# A minibinder against an archaeal TIGR00725 family protein

The target was a TIGR00725 family protein from Archaea.

Target sequence: MHAINIGIIGGSHTDDYYCSIAYKVGELLAKKNIVVICGGKEGIMECVSKGVSDNNGIVIGILPGNDKTEGNRYLTIAMPTGIGYMRNFLIVRASDALIAIEGFSGTTSEAAFAISEGKTVVSIGDLDIKRKETDGKLIRASDPEEAVEIAISEATKHAHNKIDKSL

Starting binder: MAERRRRMRRRLRRALPADSPELQAVLRVYDVAMDYAENSDDDEAERERKYDLVDDSLRWWLDLRRR

Backbone model:
């Protein structure tokens, strides 16, 4: 079985509604033994990280600065990179599919980059991204269970396509 | 740089179950971060500092696991 990584994108500020959604996403991914990749900071990232941590999962925070203590307290691994905002590129590259929760300008840019790289982004929120037919997918989900199900399915298909093309 | 990566990958493989999702994910994140730093426009000293950030965080995490 090939391991898959799911990336989480979302803002550093959020409300109780989206925090509970993010928490549940983290919980569901952890229970399926899927490693979660995020930016490791506050808001959606922290809510997801708590959901993962509370359920004995693994969440890796890719941090923009130079100090691992900048990461939220629920991270399994806090990895500073020193590259600032461009660390969002690494989150996408390390993930087989992504879930976007709540959607503002920063989240939209990360999602658009992922789609341009041929990856699927599952959105819980108001993201809308114009895309070419040859790009990755933007798929809307209504709840955490649906989002996780779609993301795992798309990530699994992405991983199988890479294996088939290598041989 | 190849020697640095080889040493860290060996440490990770010793510390984590073979073929585990955890090992595969950490190795992938490590490679992604190191590839980016290596291909940056930074000078050698700045690239080495970024390599150290990544390696130090993983060594810290591995030390926590031993406790």
């Amino acid at each position: 079985m090939h391991a898959i990584n799911i990336g989480i994108i979302g803002g550093s500020h959020t409300d109780d509604y989206y925090c509970s959604i993010a928490y549940k996403v983290g919980e569901l991914l952890a229970k399926k033994n899927i490693v979660v990749i995020c930016g490791g900071k506050e808001g959606i990232m922290e809510c997801v990280s708590k959901g993962v941590s509370d359920n004995n999962g693994i969440v890796i925070g890719i941090l923009p600065g130079n100090d691992k203590t900048e990461g939220n307290r629920y991270l399994t691994i806090a990895m500073p990179t020193g590259i600032g905002y461009m660390r969002n590129f690494l989150i996408v590259r390390a993930s087989d599919a992504l879930i976007a929760i709540e959607g503002f300008s920063g989240t939209t840019s990360e999602a658009a980059f992922a789609i341009s790289e041929g990856k699927t982004v599952v959105s819980i929120g108001d993201l809308d991204i114009k895309r070419k037919e040859t790009d990755g997918k933007l798929i809307r989900a209504s709840d955490p269970e649906e989002a996780v199900e779609i993301a795992i399915s798309e990530a699994t298909k992405h991983a199988h396509n890479k294996i088939d093309k290598s041989l | 740089m190849a020697e640095r990566r080889r040493r860290m990958r060996r440490r990770l493989r010793r510390a984590l179950p073979a073929d585990s999702p955890e090992l595969q994910a950490v190795l992938r994140v490590y490679d992604v971060a190191m590839d980016y730093a290596e291909n940056s426009d930074d000078d050698e000293a700045e690239r080495e500092r970024k390599y150290d950030l990544v390696d130090d965080s993983l060594r810290w995490w591995l030390d926590l696991r031993r406790r």

Every structure and effect reported here was computed by prediction, not measured.

## Round 1: V26A/A33Q

In the binder's second helix, V26 grazed the target's I60 and I77, and A33 its M79 and L90. The variant was predicted to bind far worse than the starting design. It could not be placed reliably, perhaps because polar glutamine crowded a hydrophobic patch.

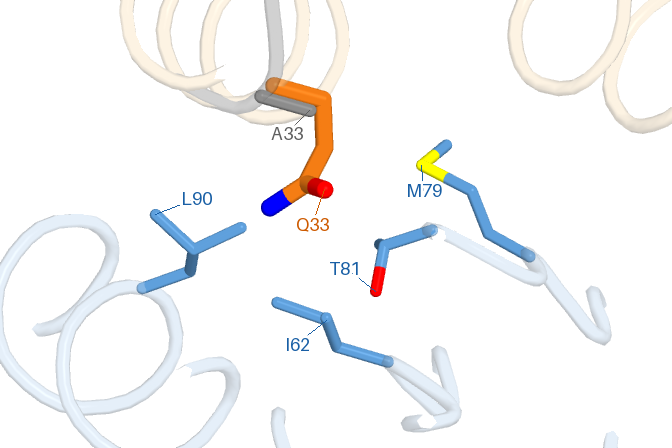
A33Q overlaid on the earlier pose near target M79 and L90, with the old side chain gray, the new one orange and target residues blue. Only one of the repeated predictions is pictured each time, with dashes for its possible hydrogen bonds; the discussion ignores those that don't recur across predictions.

## Round 2: R28W/Y36K

Binder R28 formed a salt bridge with the target's D96 and hydrogen bonds to the backbone of its R93 and S95, while Y36 rested on target I83 and L90. The predicted effect was strongly negative. No dependable pose emerged. Tryptophan cannot replace arginine's charge, and lysine is a poor match for hydrophobic partners, so either change could have been responsible.

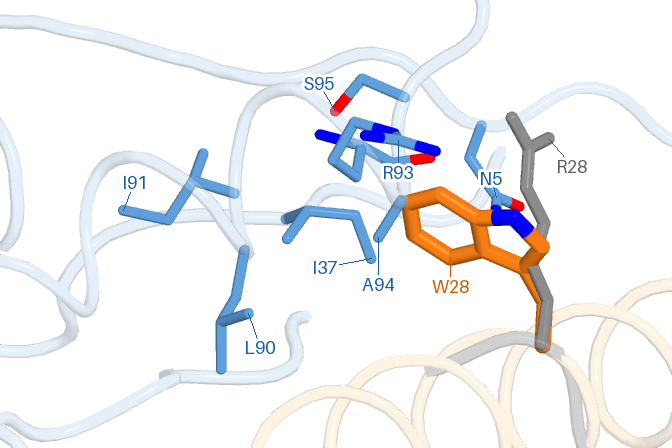
R28W overlaid on the earlier pose near target R93, A94 and S95.

## Round 3: V29L/S57D

Binder V29 sat against the target's I60, I62 and M79; S57, in the third helix, brushed target A78, M79 and P80. Predicted binding was much weaker. The binder's position became uncertain, possibly because leucine overfilled its site or aspartate brought charge to a nonpolar surface.

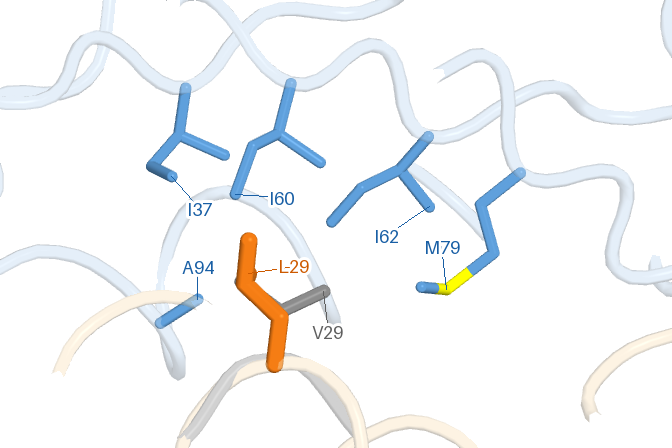
V29L overlaid on the earlier pose near target I60, I62 and M79.

## Round 4: R28Q/L53I

Binder R28 paired with the target's D96, and L53 lay across target N66, P80 and T81. This was a far poorer predicted binder. It lacked a trustworthy pose. Glutamine can donate hydrogen bonds but forms no salt bridge, and isoleucine's earlier branching may also have fitted badly.

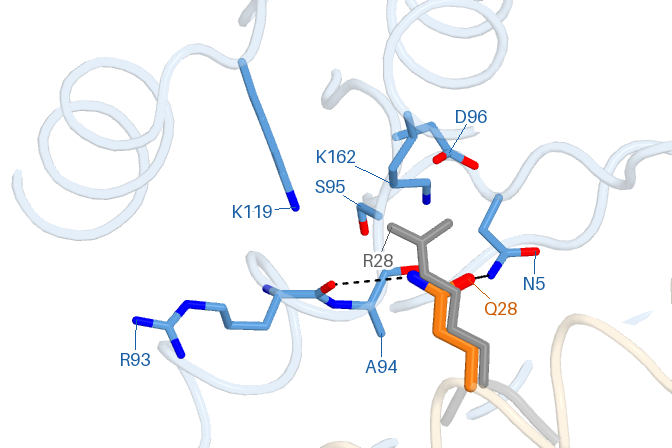
R28Q near target R93, S95 and D96.

## Round 5: V26E/V29D

Both binder valines faced the target's I60, V26 loosely and V29 closely. The changes were predicted to diminish binding sharply. The complex could not be modelled with confidence, plausibly because burying carboxylates against hydrocarbon strips them of water without supplying polar partners.

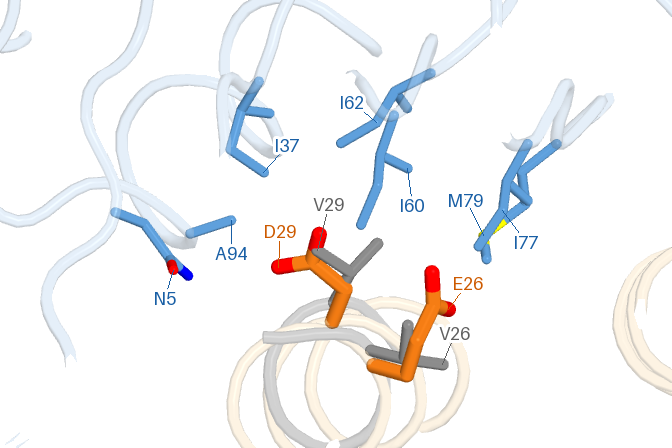
V26E/V29D overlaid on the earlier pose near target I60, I62 and M79.

## Round 6: V54L/S57I

Binder V54 leaned on the target's M79, which S57 only skimmed. The pair was predicted to bind much worse. Its placement was again unreliable; two larger side chains may have held the third helix off the target.

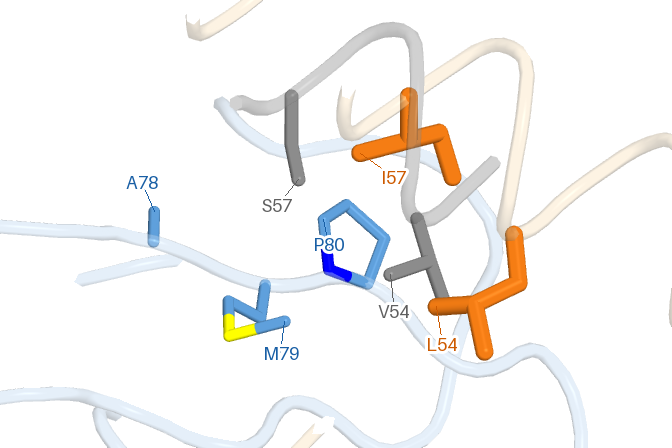
V54L/S57I near target A78, M79 and P80.

## Round 7: W61H

Late in the binder's third helix, W61 covered the target's T76 and I77. The predicted effect was positive, and this variant became the running best. H61 touched only target I77, while binder R28 gained a hydrogen bond to the backbone of target A94. The smaller ring may have let the helices settle more favorably.

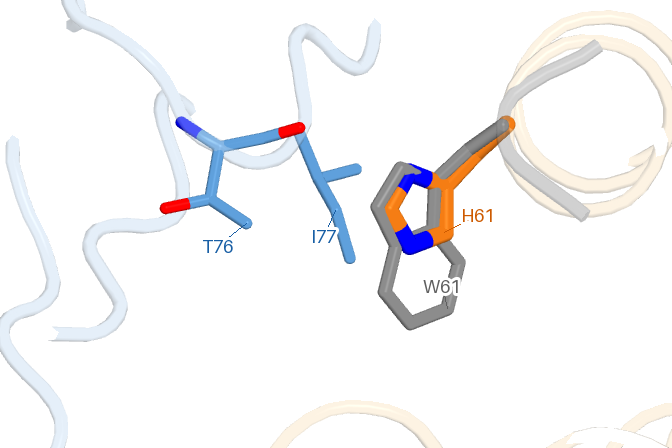
W61H near target T76 and I77.

## Round 8: Q24H/L53Q

Binder Q24 hydrogen-bonded to the backbone of the target's A3, and L53 spanned target N66, P80 and T81. Predicted binding fell far below the running best. H24 still touched target A3 but lacked the bond. Q53 gained a hydrogen bond to target N66 yet left P80 and T81, suggesting that it poorly replaced leucine's nonpolar contact.

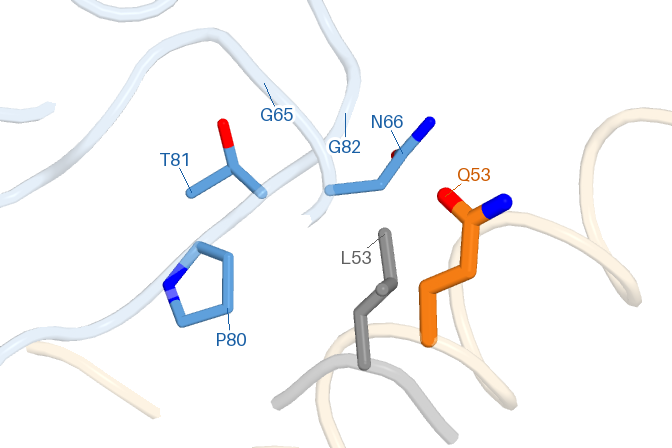
L53Q near target N66, P80 and T81.

## Round 9: E22D/L53E

Binder E22 lay against the target's I58, and L53 against its N66, P80 and T81. The result was a much poorer predicted binder. No reliable arrangement was found. Charge in leucine's place was a likely cause, though the shorter aspartate could have contributed.

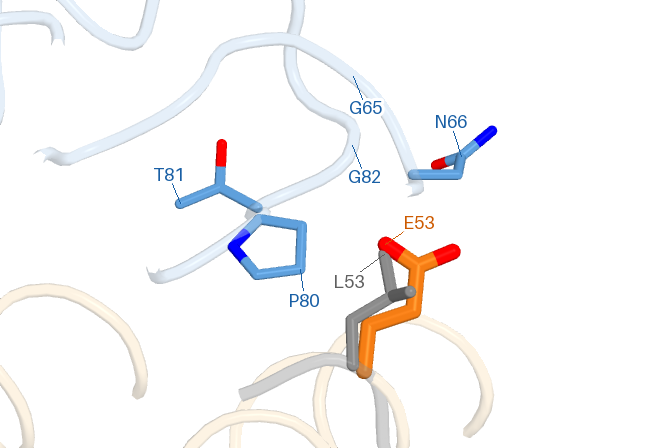
L53E overlaid on the earlier pose near target N66, P80 and T81.

## Round 10: V54I/L58W

Binder V54 and L58 both met the target's M79. Enlarging them was predicted to diminish binding greatly. Both replacements kept that contact and W58 reached target I77, but binder K50 left target I83 and R28 lost its bond to target A94. The added bulk may have shifted the binder.

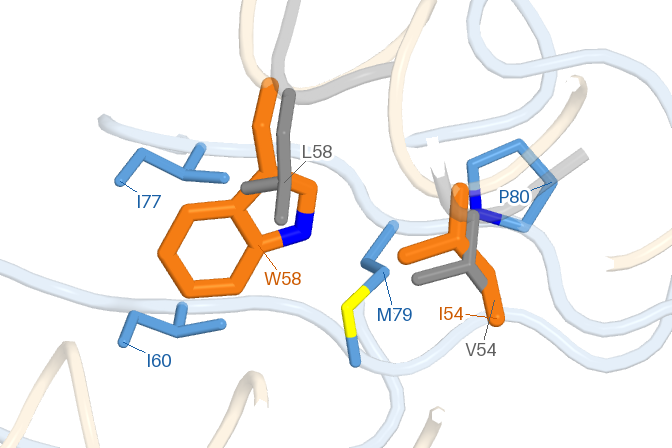
V54I/L58W near target I77 and M79.

## Round 11: R28L

Binder R28 bonded to the backbone of the target's R93, A94 and S95 and paired with its D96, despite the nearby positive charges of target K119 and K162. With leucine there, predicted binding was far weaker. A dependable pose was lost too. This lone change suggested that arginine's polar network, which none of its three replacements could reproduce, anchored the binder.

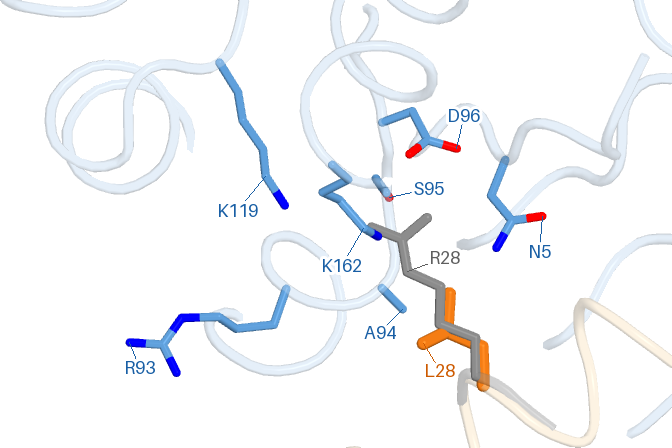
R28L near target R93, S95, D96, K119 and K162.

## Round 12: V32L/W60E

Binder V32 touched the target's L90 and R93, and W60 lay along target K68. The variant was predicted to bind better and became the running best. L32 contacted target R93 and A94, while E60 formed a salt bridge with target K68. Charge pairing, leucine's longer reach or both may have helped.

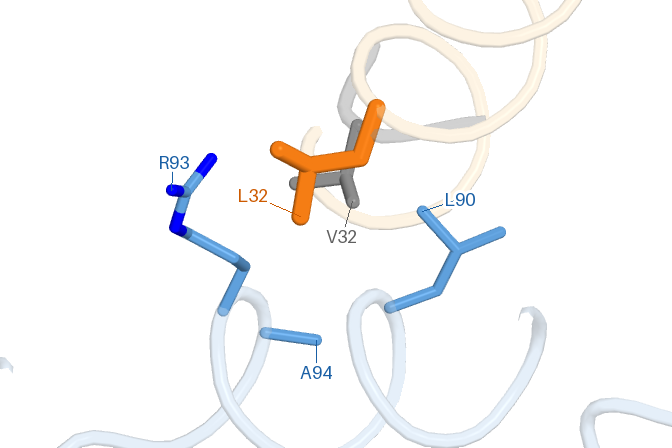
V32L near target L90, R93 and A94.

## Round 13: A25Q

Binder A25 nestled against the target's V35. Predicted binding was essentially unchanged, and the running best stood. Q25 added hydrogen bonds to target N5 and the backbone of target A3, but binder R28 lost its bond to target R93. Gains and losses may have cancelled.

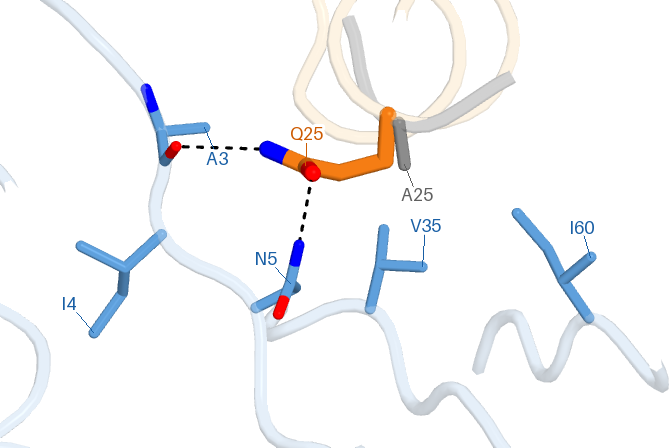
A25Q near target A3, N5 and V35.

## Round 14: Q24H/A37Y

Binder Q24 now bonded to the backbone of the target's M1 and A3; A37 had no lasting partner. Together the changes were predicted to boost binding, giving a new running best. H24 lost those bonds, while Y37 touched target I83 and hydrogen-bonded to the backbone of target T81. Tyrosine's ring and hydroxyl offered a plausible explanation, though neither change was tested alone.

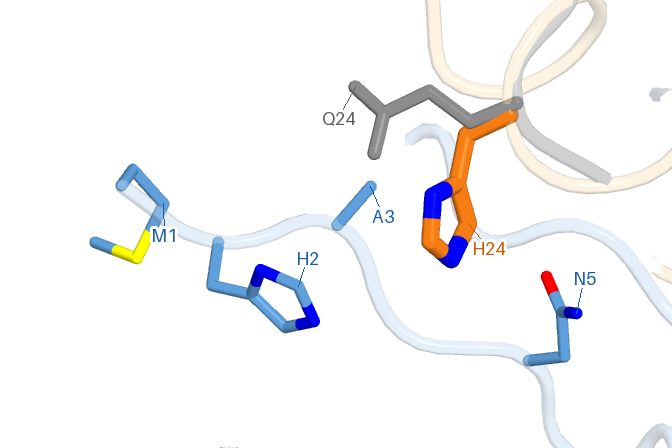
Q24H near target M1, H2 and A3.

## Round 15: R10E/D42F

Neither R10, in the binder's first helix, nor D42, in a loop, consistently touched the target. The predicted effect was neutral, and neither change was kept. E10 stayed clear of the target, while F42 reached its I83. That extra contact may have been offset by binder R49 losing its hydrogen bond to target N66.

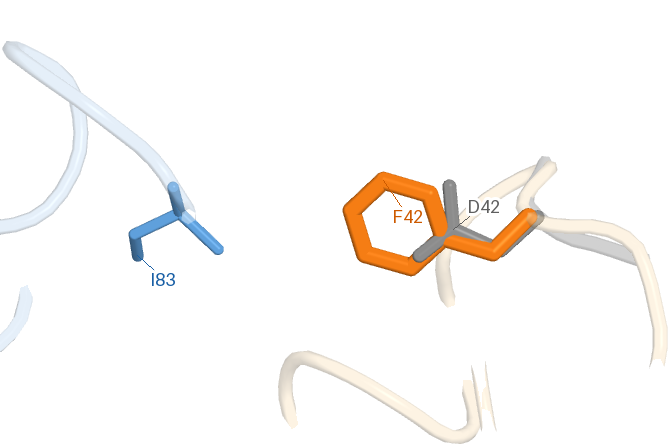
D42F near target I83.

## Round 16: E22L/K50R

Binder E22 rested on the target's I58, and K50 on its I83. The variant was predicted to bind far worse than the running best. Both contacts survived, and binder S57 and H61 even gained hydrogen bonds to the backbone of target A78. The contacts did not explain the decline.

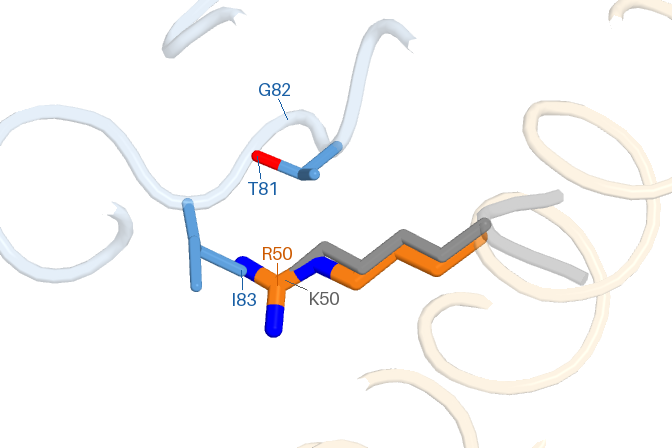
K50R near target T81, G82 and I83.

## Round 17: H24Q/S57L

Binder H24 touched the target's A3, and S57 lightly met its A78, M79 and P80. The predicted effect was heavily negative. Q24 regained its bond to target A3 and L57 pressed against target M79 and P80, but binder V54 left that methionine and R49 lost its bond to target N66. Since earlier running bests had carried Q24, crowding by leucine seemed the likelier cause.

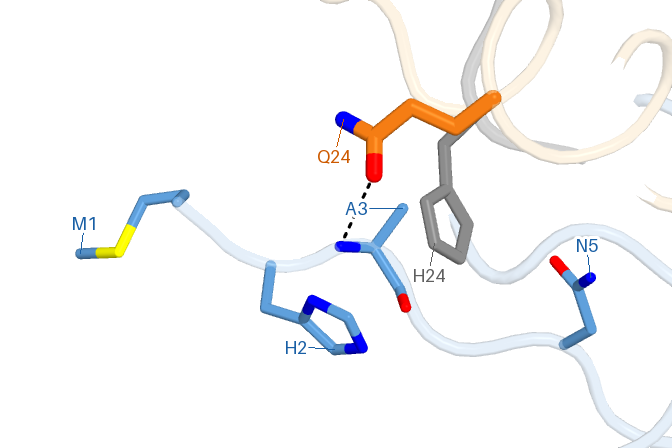
H24Q near target M1, H2 and A3.

## The final design and the target's preferences

The best design carried Q24H/V32L/A37Y/W60E/W61H and was a far better predicted binder than the start, with a confidently modelled interface.

Final binder: MAERRRRMRRRLRRALPADSPELHAVLRVYDLAMDYYENSDDDEAERERKYDLVDDSLREHLDLRRR

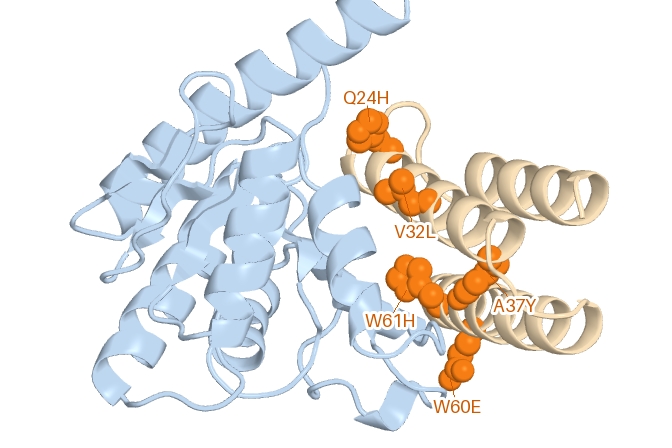
The final complex, with the target pale blue, the binder pale orange and side chains differing from the start as orange spheres.

The predictions favored arginine at binder position 28, pairing with target D96 and bonding to the neighboring backbone. They also favored modest hydrophobic side chains around target M79 (binder V29, V54 and L58) and binder L53 over target P80 and T81. Binder L32 beside target R93 and A94, Y36 and Y37 against target I83, and E60 opposite target K68 belonged to the preferred combination, although their individual contributions were not isolated. Histidine was favored over tryptophan at binder position 61.

The predictions argued against replacing binder R28, bringing charge to the hydrophobic center, or adding bulk around target M79. Every variant that replaced binder L53 or the small S57 was predicted to bind far worse, though each carried a second change. Extra contacts were not enough in themselves, particularly when they displaced existing ones.